The target was S-adenosylmethionine decarboxylase proenzyme from Katanobacteria.

Target sequence: MKIKKYHQIFDIDNCNKNIKDDQILRDTLQKIAAEVGTKVSEGPVNEECSPENSGYSGLCVVEHARVALQASGETNTIHADIFSFKEWDKEKILKLLLDTFSTKTSEVKNKEMWWG

Starting antibody Fv, with VH and VL each numbered sequentially: VH: EVQLVESGAEVKKPGSSVKVSCKASGYLSKSSVIHWVRQAPGQGLEWMGGIILLFDKTNYAQKFQGRVTITADESTSTAYMELSSLRSEDTAVYYCARSLLGQPSALDVWGQGTTVTVSS VL: QSALTQPASVSGSLGQSVTISCTGTSSDIGDDNFVSWYQQHPGKAPNLMIYETDRASGVSNRFSGSKSGNTASLTISGLQAEDEADYYCSSTGTFSNPVFGGGTKLTVL

In silico complex, binder last:
Amino acid sequence: MKIKKYHQIFDIDNCNKNIKDDQILRDTLQKIAAEVGTKVSEGPVNEECSPENSGYSGLCVVEHARVALQASGETNTIHADIFSFKEWDKEKILKLLLDTFSTKTSEVKNKEMWWG
Amino acid sequence: EVQLVESGAEVKKPGSSVKVSCKASGYLSKSSVIHWVRQAPGQGLEWMGGIILLFDKTNYAQKFQGRVTITADESTSTAYMELSSLRSEDTAVYYCARSLLGQPSALDVWGQGTTVTVSS
Amino acid sequence: QSALTQPASVSGSLGQSVTISCTGTSSDIGDDNFVSWYQQHPGKAPNLMIYETDRASGVSNRFSGSKSGNTASLTISGLQAEDEADYYCSSTGTFSNPVFGGGTKLTVL
């Protein structure tokens, strides 16, 4: 009996200015974590990555999942990375990201993988 | 800039099927949703269904559920709409249109329309 | 789902202003839905004019959109003869199915 593993990556470019707001990014990470898991064990953690622009790198560890959110004010991009032993509602997560960060010219890239 | 070019006009008999193509010029982003909207003579716009390219997921208006099939071929940047069991009231112009996921209701590119006439 | 309600026709004189309304339920027009407006001349495909309050590329600033409660409005100021057309509102949310209004014929007197 094998435990299935699920991985999802979203990249969104041409983001609006919310990608520079640490509180919005932190709130978004918590909402994603709540959708994919039941209990937050650790996180979120924020870090500024560059003195020339605002950067964000957050991680939440939940009961059966890891959720990371990376934003760059320099390139106006956001990267979401979800790994879990259970499936989640990928449209709900992408809707949250788009509603919060996208502009009319944003493009979305998607990778997903599962095995087990 | 993206342009949508539809296949040519069709004359069909009741009970048959029609398949309309919608080819995008240039690169069609995975963030695109391709919609099919029809307009009967003298009538308004009626959404039939669409395909979300990112997830390869189709949605259909309840009125057309079971009669319409929407597909896309990424390698040719072409979407297709097939309507089966045609009736005379299916006589209409069939448009394809594109929106981007970042602006869901903004159908910013339209095909020229494909006239489908259903007559005995 | 409920259709969006538009007046069947409106009219205005050259140089005047006209407003076309588009009313739905809270599930059709509200905080989670995005409204757009299309112009259609006879024999032509619809053309996107307004998304929420933003004009599409190349659209005259005589066209403006607004949304309040469950009603969206398209206002055309300084009416010109070429503004005579059919106008449609549409509404959808992210990953939702679009809903169109019944259309409004604008006559320029």

All structures and binding outcomes here were predicted by computer rather than measured.

The first mutant carried VH S31N in CDR-H1, where the serine hydrogen-bonded to the backbone of target Val108. If this substitution were made, binding would probably be severely compromised. The mutant could not be placed reliably on the target, so perhaps the longer asparagine did not fit in this setting. The starting design remained the template.

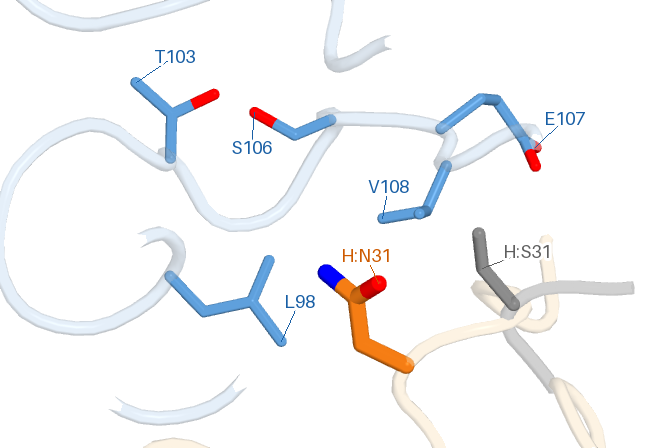
VH S31N, with the old side chain in gray, the new one in orange and target Leu98, Thr103, Ser106, Glu107 and Val108 in blue. These views use one predicted model apiece and draw its polar contacts as dashes; the discussion ignores those that don't recur across predictions.

VH S29H+L54T replaced a serine that hydrogen-bonded to target Glu107 and a CDR-H2 leucine that rested against target Val108 and Asn110. In terms of predicted binding, the pair was a step backward from the template. No dependable structure emerged, and either the bulkier histidine or the smaller, more polar threonine could have been responsible.

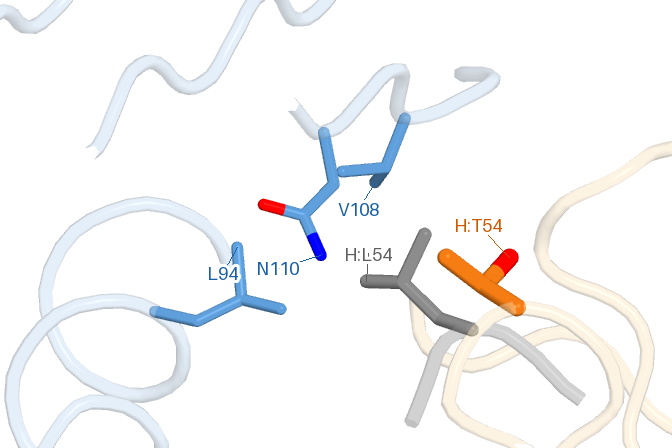
VH L54T, overlaid on the template's pose, near target Leu94, Val108 and Asn110.

VL F34K changed a CDR-L1 phenylalanine that had no consistent contact with the target. The predicted consequence was strengthened binding, and this mutant became the template. The lysine made no lasting contact in this model either, so the contacts did not explain the gain.

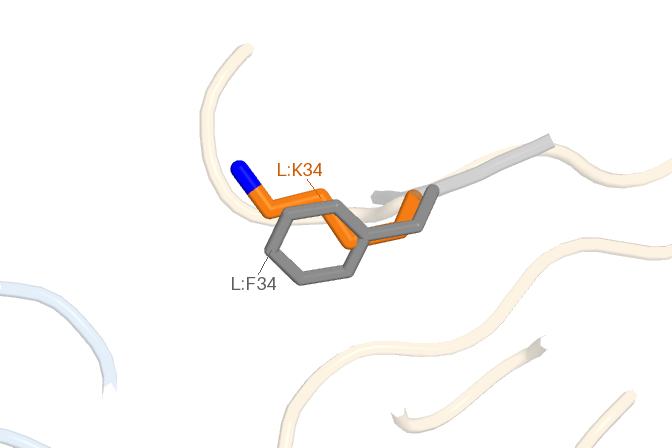
VL F34K, with no target residue near enough to be drawn.

VH L54M+K57N altered two CDR-H2 residues: the leucine lay against target Asn110, and the lysine leaned on target Glu91 and formed a salt bridge with it. With both substitutions, the modelled complex seemed far more loosely bound. Its geometry was uncertain. Losing the charge pair plausibly hurt, but that effect could not be separated from the methionine's.

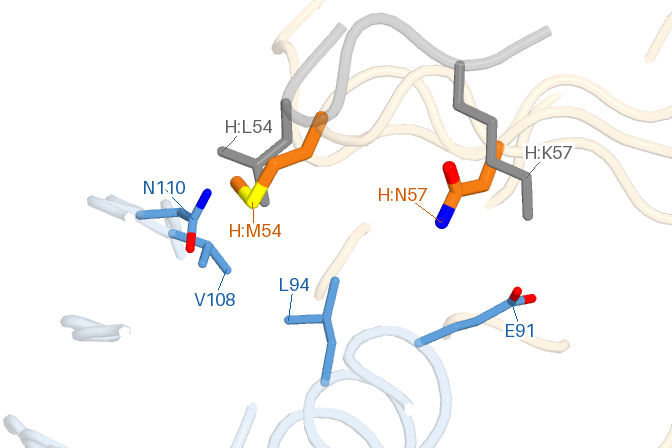
VH L54M+K57N near target Glu91, Leu94, Val108 and Asn110.

VH S31N was then tried on the template carrying VL Lys34, where the serine still bonded to the backbone of target Val108. The substitution probably left the antibody binding less tightly, according to the prediction. The asparagine touched target Val108 but directed its hydrogen bond to the backbone of target Ser106, while VH Leu101 gained contact with target Leu98. These apparently did not make up for the original bond.

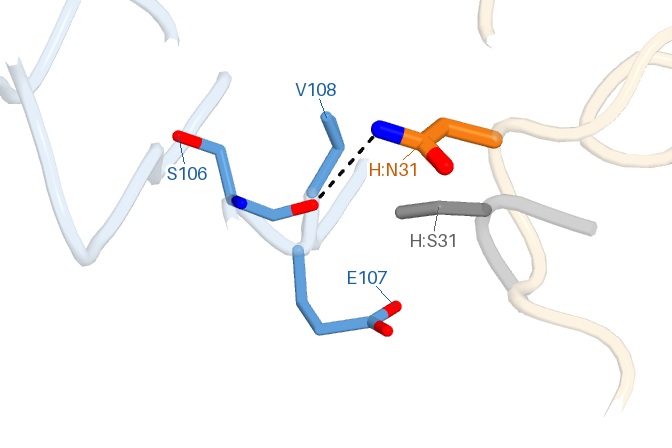
VH S31N beside target Ser106, Glu107 and Val108.

VH S105G removed a CDR-H3 side chain that had no regular partner on the target. Computed affinity increased relative to the template, and the substitution was kept. The glycine had no regular partner either. It may have let the loop bend more favorably, though the contacts offered no explanation.

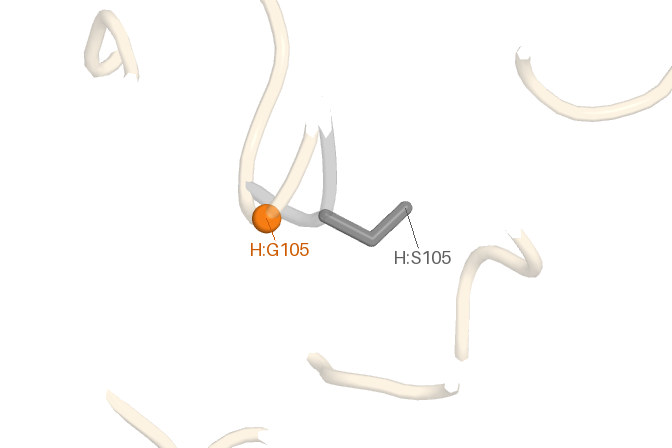
VH S105G, with no target residue close enough to show.

VL T94D replaced a CDR-L3 threonine that sat against target Lys95 and hydrogen-bonded to target Asp99. Were this substitution made, binding would be expected to stay about the same, and the template was left as it was. The aspartate lost the hydrogen bond and only grazed target Lys95, suggesting that the threonine's contacts were worth little.

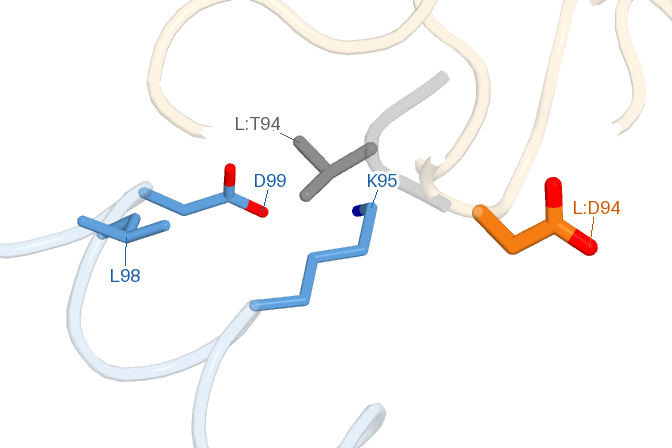
VL T94D near target Lys95, Leu98 and Asp99.

VL F95Y added a hydroxyl to the neighboring ring, which nestled against Glu91, Leu94 and Lys95 on a target helix. For predicted binding, this was a step down from the template. The tyrosine still touched target Glu91, but traded the other helix contacts for packing and a hydrogen bond with target Asp89. Hydrogen bonds from VH Ser31 to target Glu107 and from VL Thr94 to target Asp99 also disappeared. The hydroxyl's need for a polar partner may have drawn the ring off its hydrophobic seat.

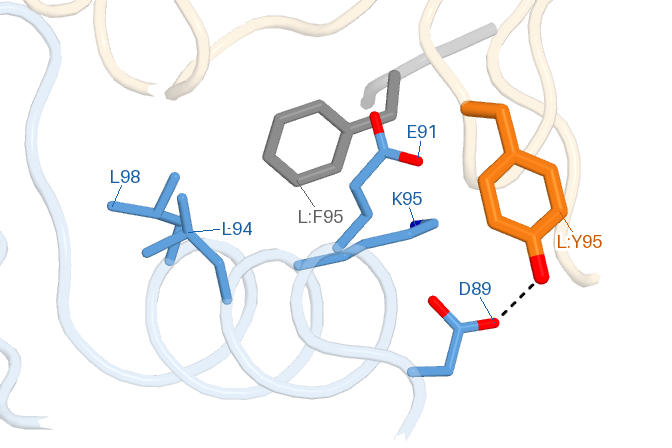
VL F95Y among target Asp89, Glu91, Leu94, Lys95 and Leu98.

VH K57Q put a neutral amide in place of the lysine that formed a salt bridge with target Glu91. The computed consequence was weakened binding. Glutamine still reached that glutamate with a hydrogen bond, but this was apparently a poor replacement for the lysine's positive charge and packing.

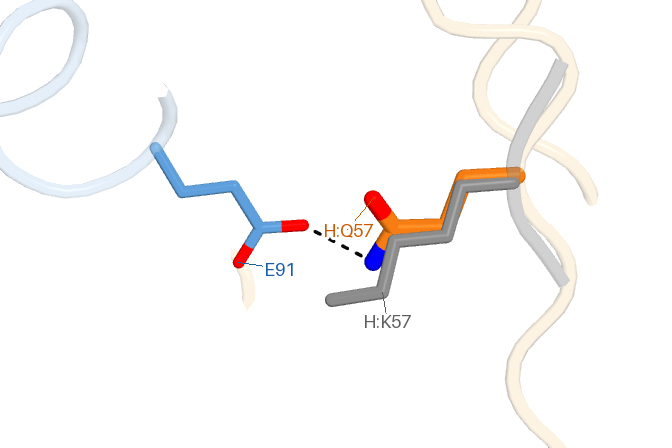
VH K57Q beside target Glu91.

The next mutant combined VH S31F+VL F95G. The serine hydrogen-bonded to target Glu107 and the backbone of target Val108, while the phenylalanine covered target Glu91, Leu94 and Lys95. With this pair, the predicted complex seemed much more loosely bound. No trustworthy arrangement was found. One substitution swapped a hydrogen-bonding side chain for a bulky ring and the other stripped away hydrophobic surface, so either could have done the damage.

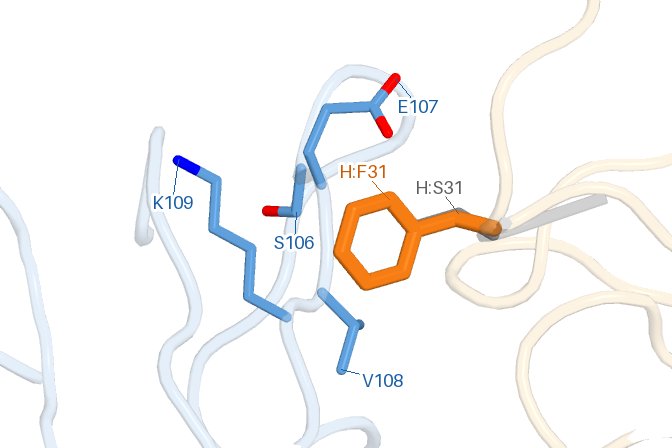
VH S31F, overlaid on the template's pose, near target Ser106, Glu107, Val108 and Lys109.

VH G102P+VL T94G changed a CDR-H3 glycine that only brushed target Ser102, Thr103 and Lys104, along with the threonine that contacted target Lys95 and Asp99. By prediction, the pair left the antibody binding more tightly, and it became the new template. The proline settled against target Leu98, Ser102 and Lys104, while VL Gly94 hardly reached target Lys95.

Elsewhere, VH Ile52 met target Glu91, and target Asn110 gained packing from VH Phe55 and a backbone hydrogen bond with VH Leu54. VH Ser29 and Ser31 lost their hydrogen bonds to the target. Proline's rigid, nonpolar ring may have improved the fit, but neither substitution was tested alone.

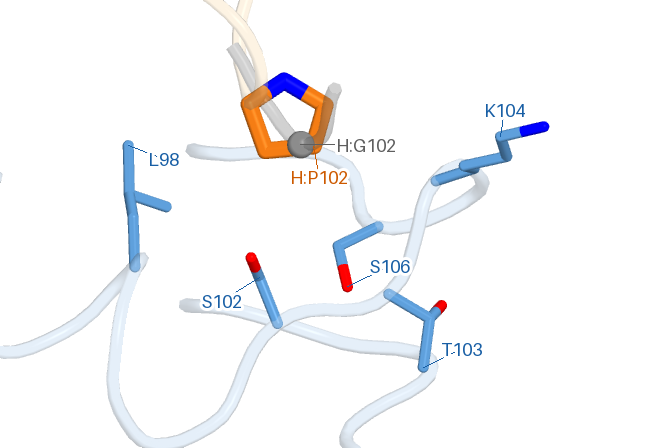
VH G102P near target Leu98, Ser102, Thr103, Lys104 and Ser106.

VH F55S replaced the CDR-H2 phenylalanine that lay among target Phe10, Lys90, Glu91, Leu94 and Asn110. If it were made, binding would be expected to suffer greatly. The mutant had no convincing placement on the target. Serine was likely too small and polar to fill this site between the target's helix and strands.

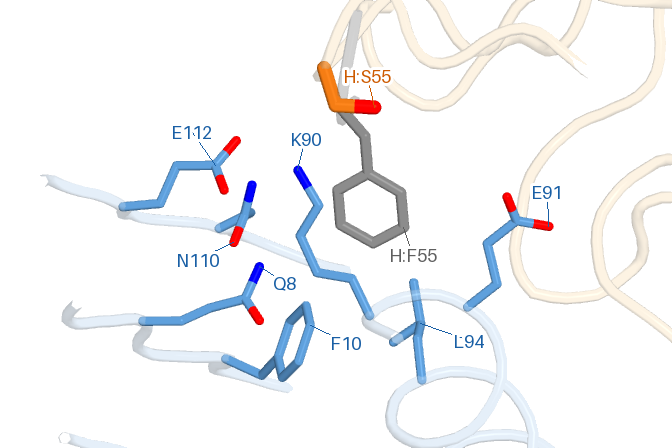
VH F55S, overlaid on the template's pose, with target residues including Phe10, Lys90, Glu91, Leu94 and Asn110.

VH F55M offered a flexible hydrophobic chain to the same cluster around target Phe10. In predicted binding, it was a step backward from the template. Methionine kept target Phe10, Lys90 and Leu94 but let go of Glu91 and Asn110. VH Leu54 picked up target Val108 and Lys109, and VL Phe95 reached target Leu98. However, two contacts present in the template were lost: VH Leu101 against target Val108, and a salt bridge from VL Lys34 to target Asp99. Hydrophobicity seemed to do only part of the broad, flat ring's job.

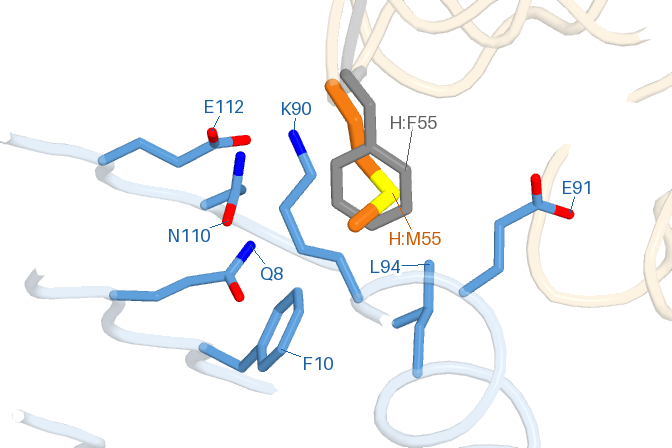
VH F55M with target residues including Phe10, Lys90, Glu91, Leu94 and Asn110.

VH F55E put a carboxylate where that ring met target Phe10, Leu94 and their neighbors. The predicted consequence was greatly weakened binding. No reliable structure resulted, but burying a negative charge against nonpolar residues, close to target Glu91, would likely be costly.

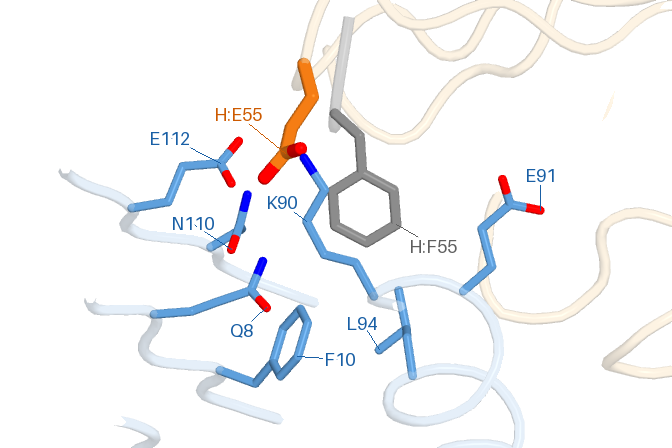
VH F55E, overlaid on the template's pose, with target residues including Phe10, Lys90, Glu91, Leu94 and Glu112.

VH S31N was tried on the current template, in which the serine only skimmed target Val108. With it, the modelled complex seemed more tightly bound, and the substitution was kept. The asparagine pressed against target Val108 and hydrogen-bonded to its backbone. VH Leu54 also gained contact with that valine, as did VL Phe95 with target Leu98. Earlier, asparagine had displaced a working hydrogen bond, whereas here its extra length apparently restored one that serine no longer made.

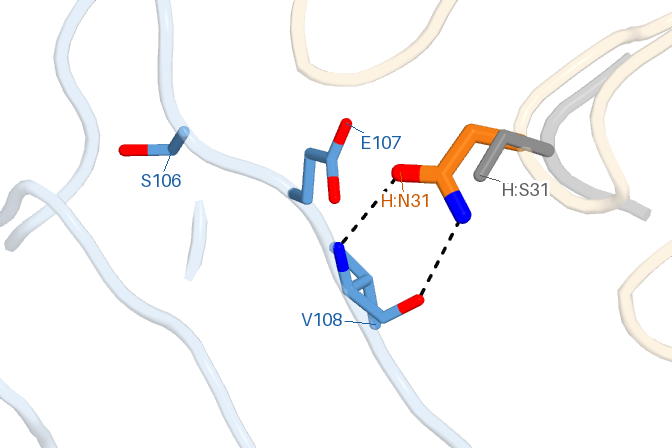
VH S31N next to target Ser106, Glu107 and Val108.

The best design of the series carried VH S31N+G102P+S105G and VL F34K+T94G. It had a confidently modelled interface and was predicted to bind far better than the start.

Final sequence: VH: EVQLVESGAEVKKPGSSVKVSCKASGYLSKNSVIHWVRQAPGQGLEWMGGIILLFDKTNYAQKFQGRVTITADESTSTAYMELSSLRSEDTAVYYCARSLLPQPGALDVWGQGTTVTVSS VL: QSALTQPASVSGSLGQSVTISCTGTSSDIGDDNKVSWYQQHPGKAPNLMIYETDRASGVSNRFSGSKSGNTASLTISGLQAEDEADYYCSSTGGFSNPVFGGGTKLTVL

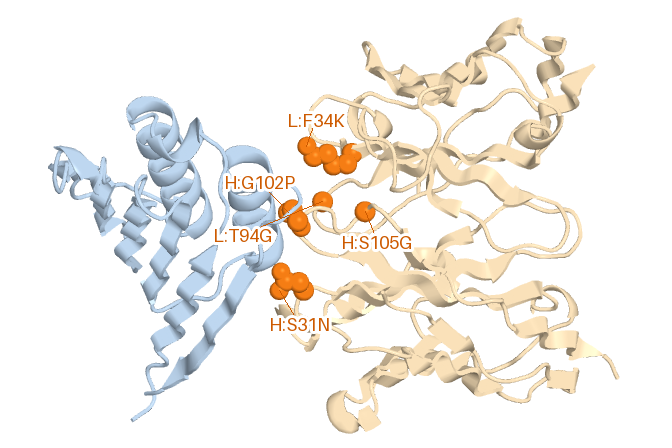
The whole final complex, with the target in pale blue, the antibody in pale orange and side chains that differ from the start as orange spheres.

The predictions favored phenylalanine at both VH 55 and VL 95, the first lodged by target Phe10 and Leu94 and the second lying along the target helix. They also favored lysine at VH 57 and VL 34, which in the final model paired with target Glu91 and Asp99, respectively. In CDR-H3, they preferred glycine at VH 105 and proline at VH 102, the latter set against target Leu98 and Lys104 and tested only alongside VL Gly94. VH 31 did best with whichever side chain could hydrogen-bond to the backbone of target Val108, and that depended on the template. The hydrogen bond from VL 94 appeared dispensable. The changes to avoid were a small, flexible or acidic residue at VH 55, a hydroxyl on the VL 95 ring, and loss of the positive charge at VH 57.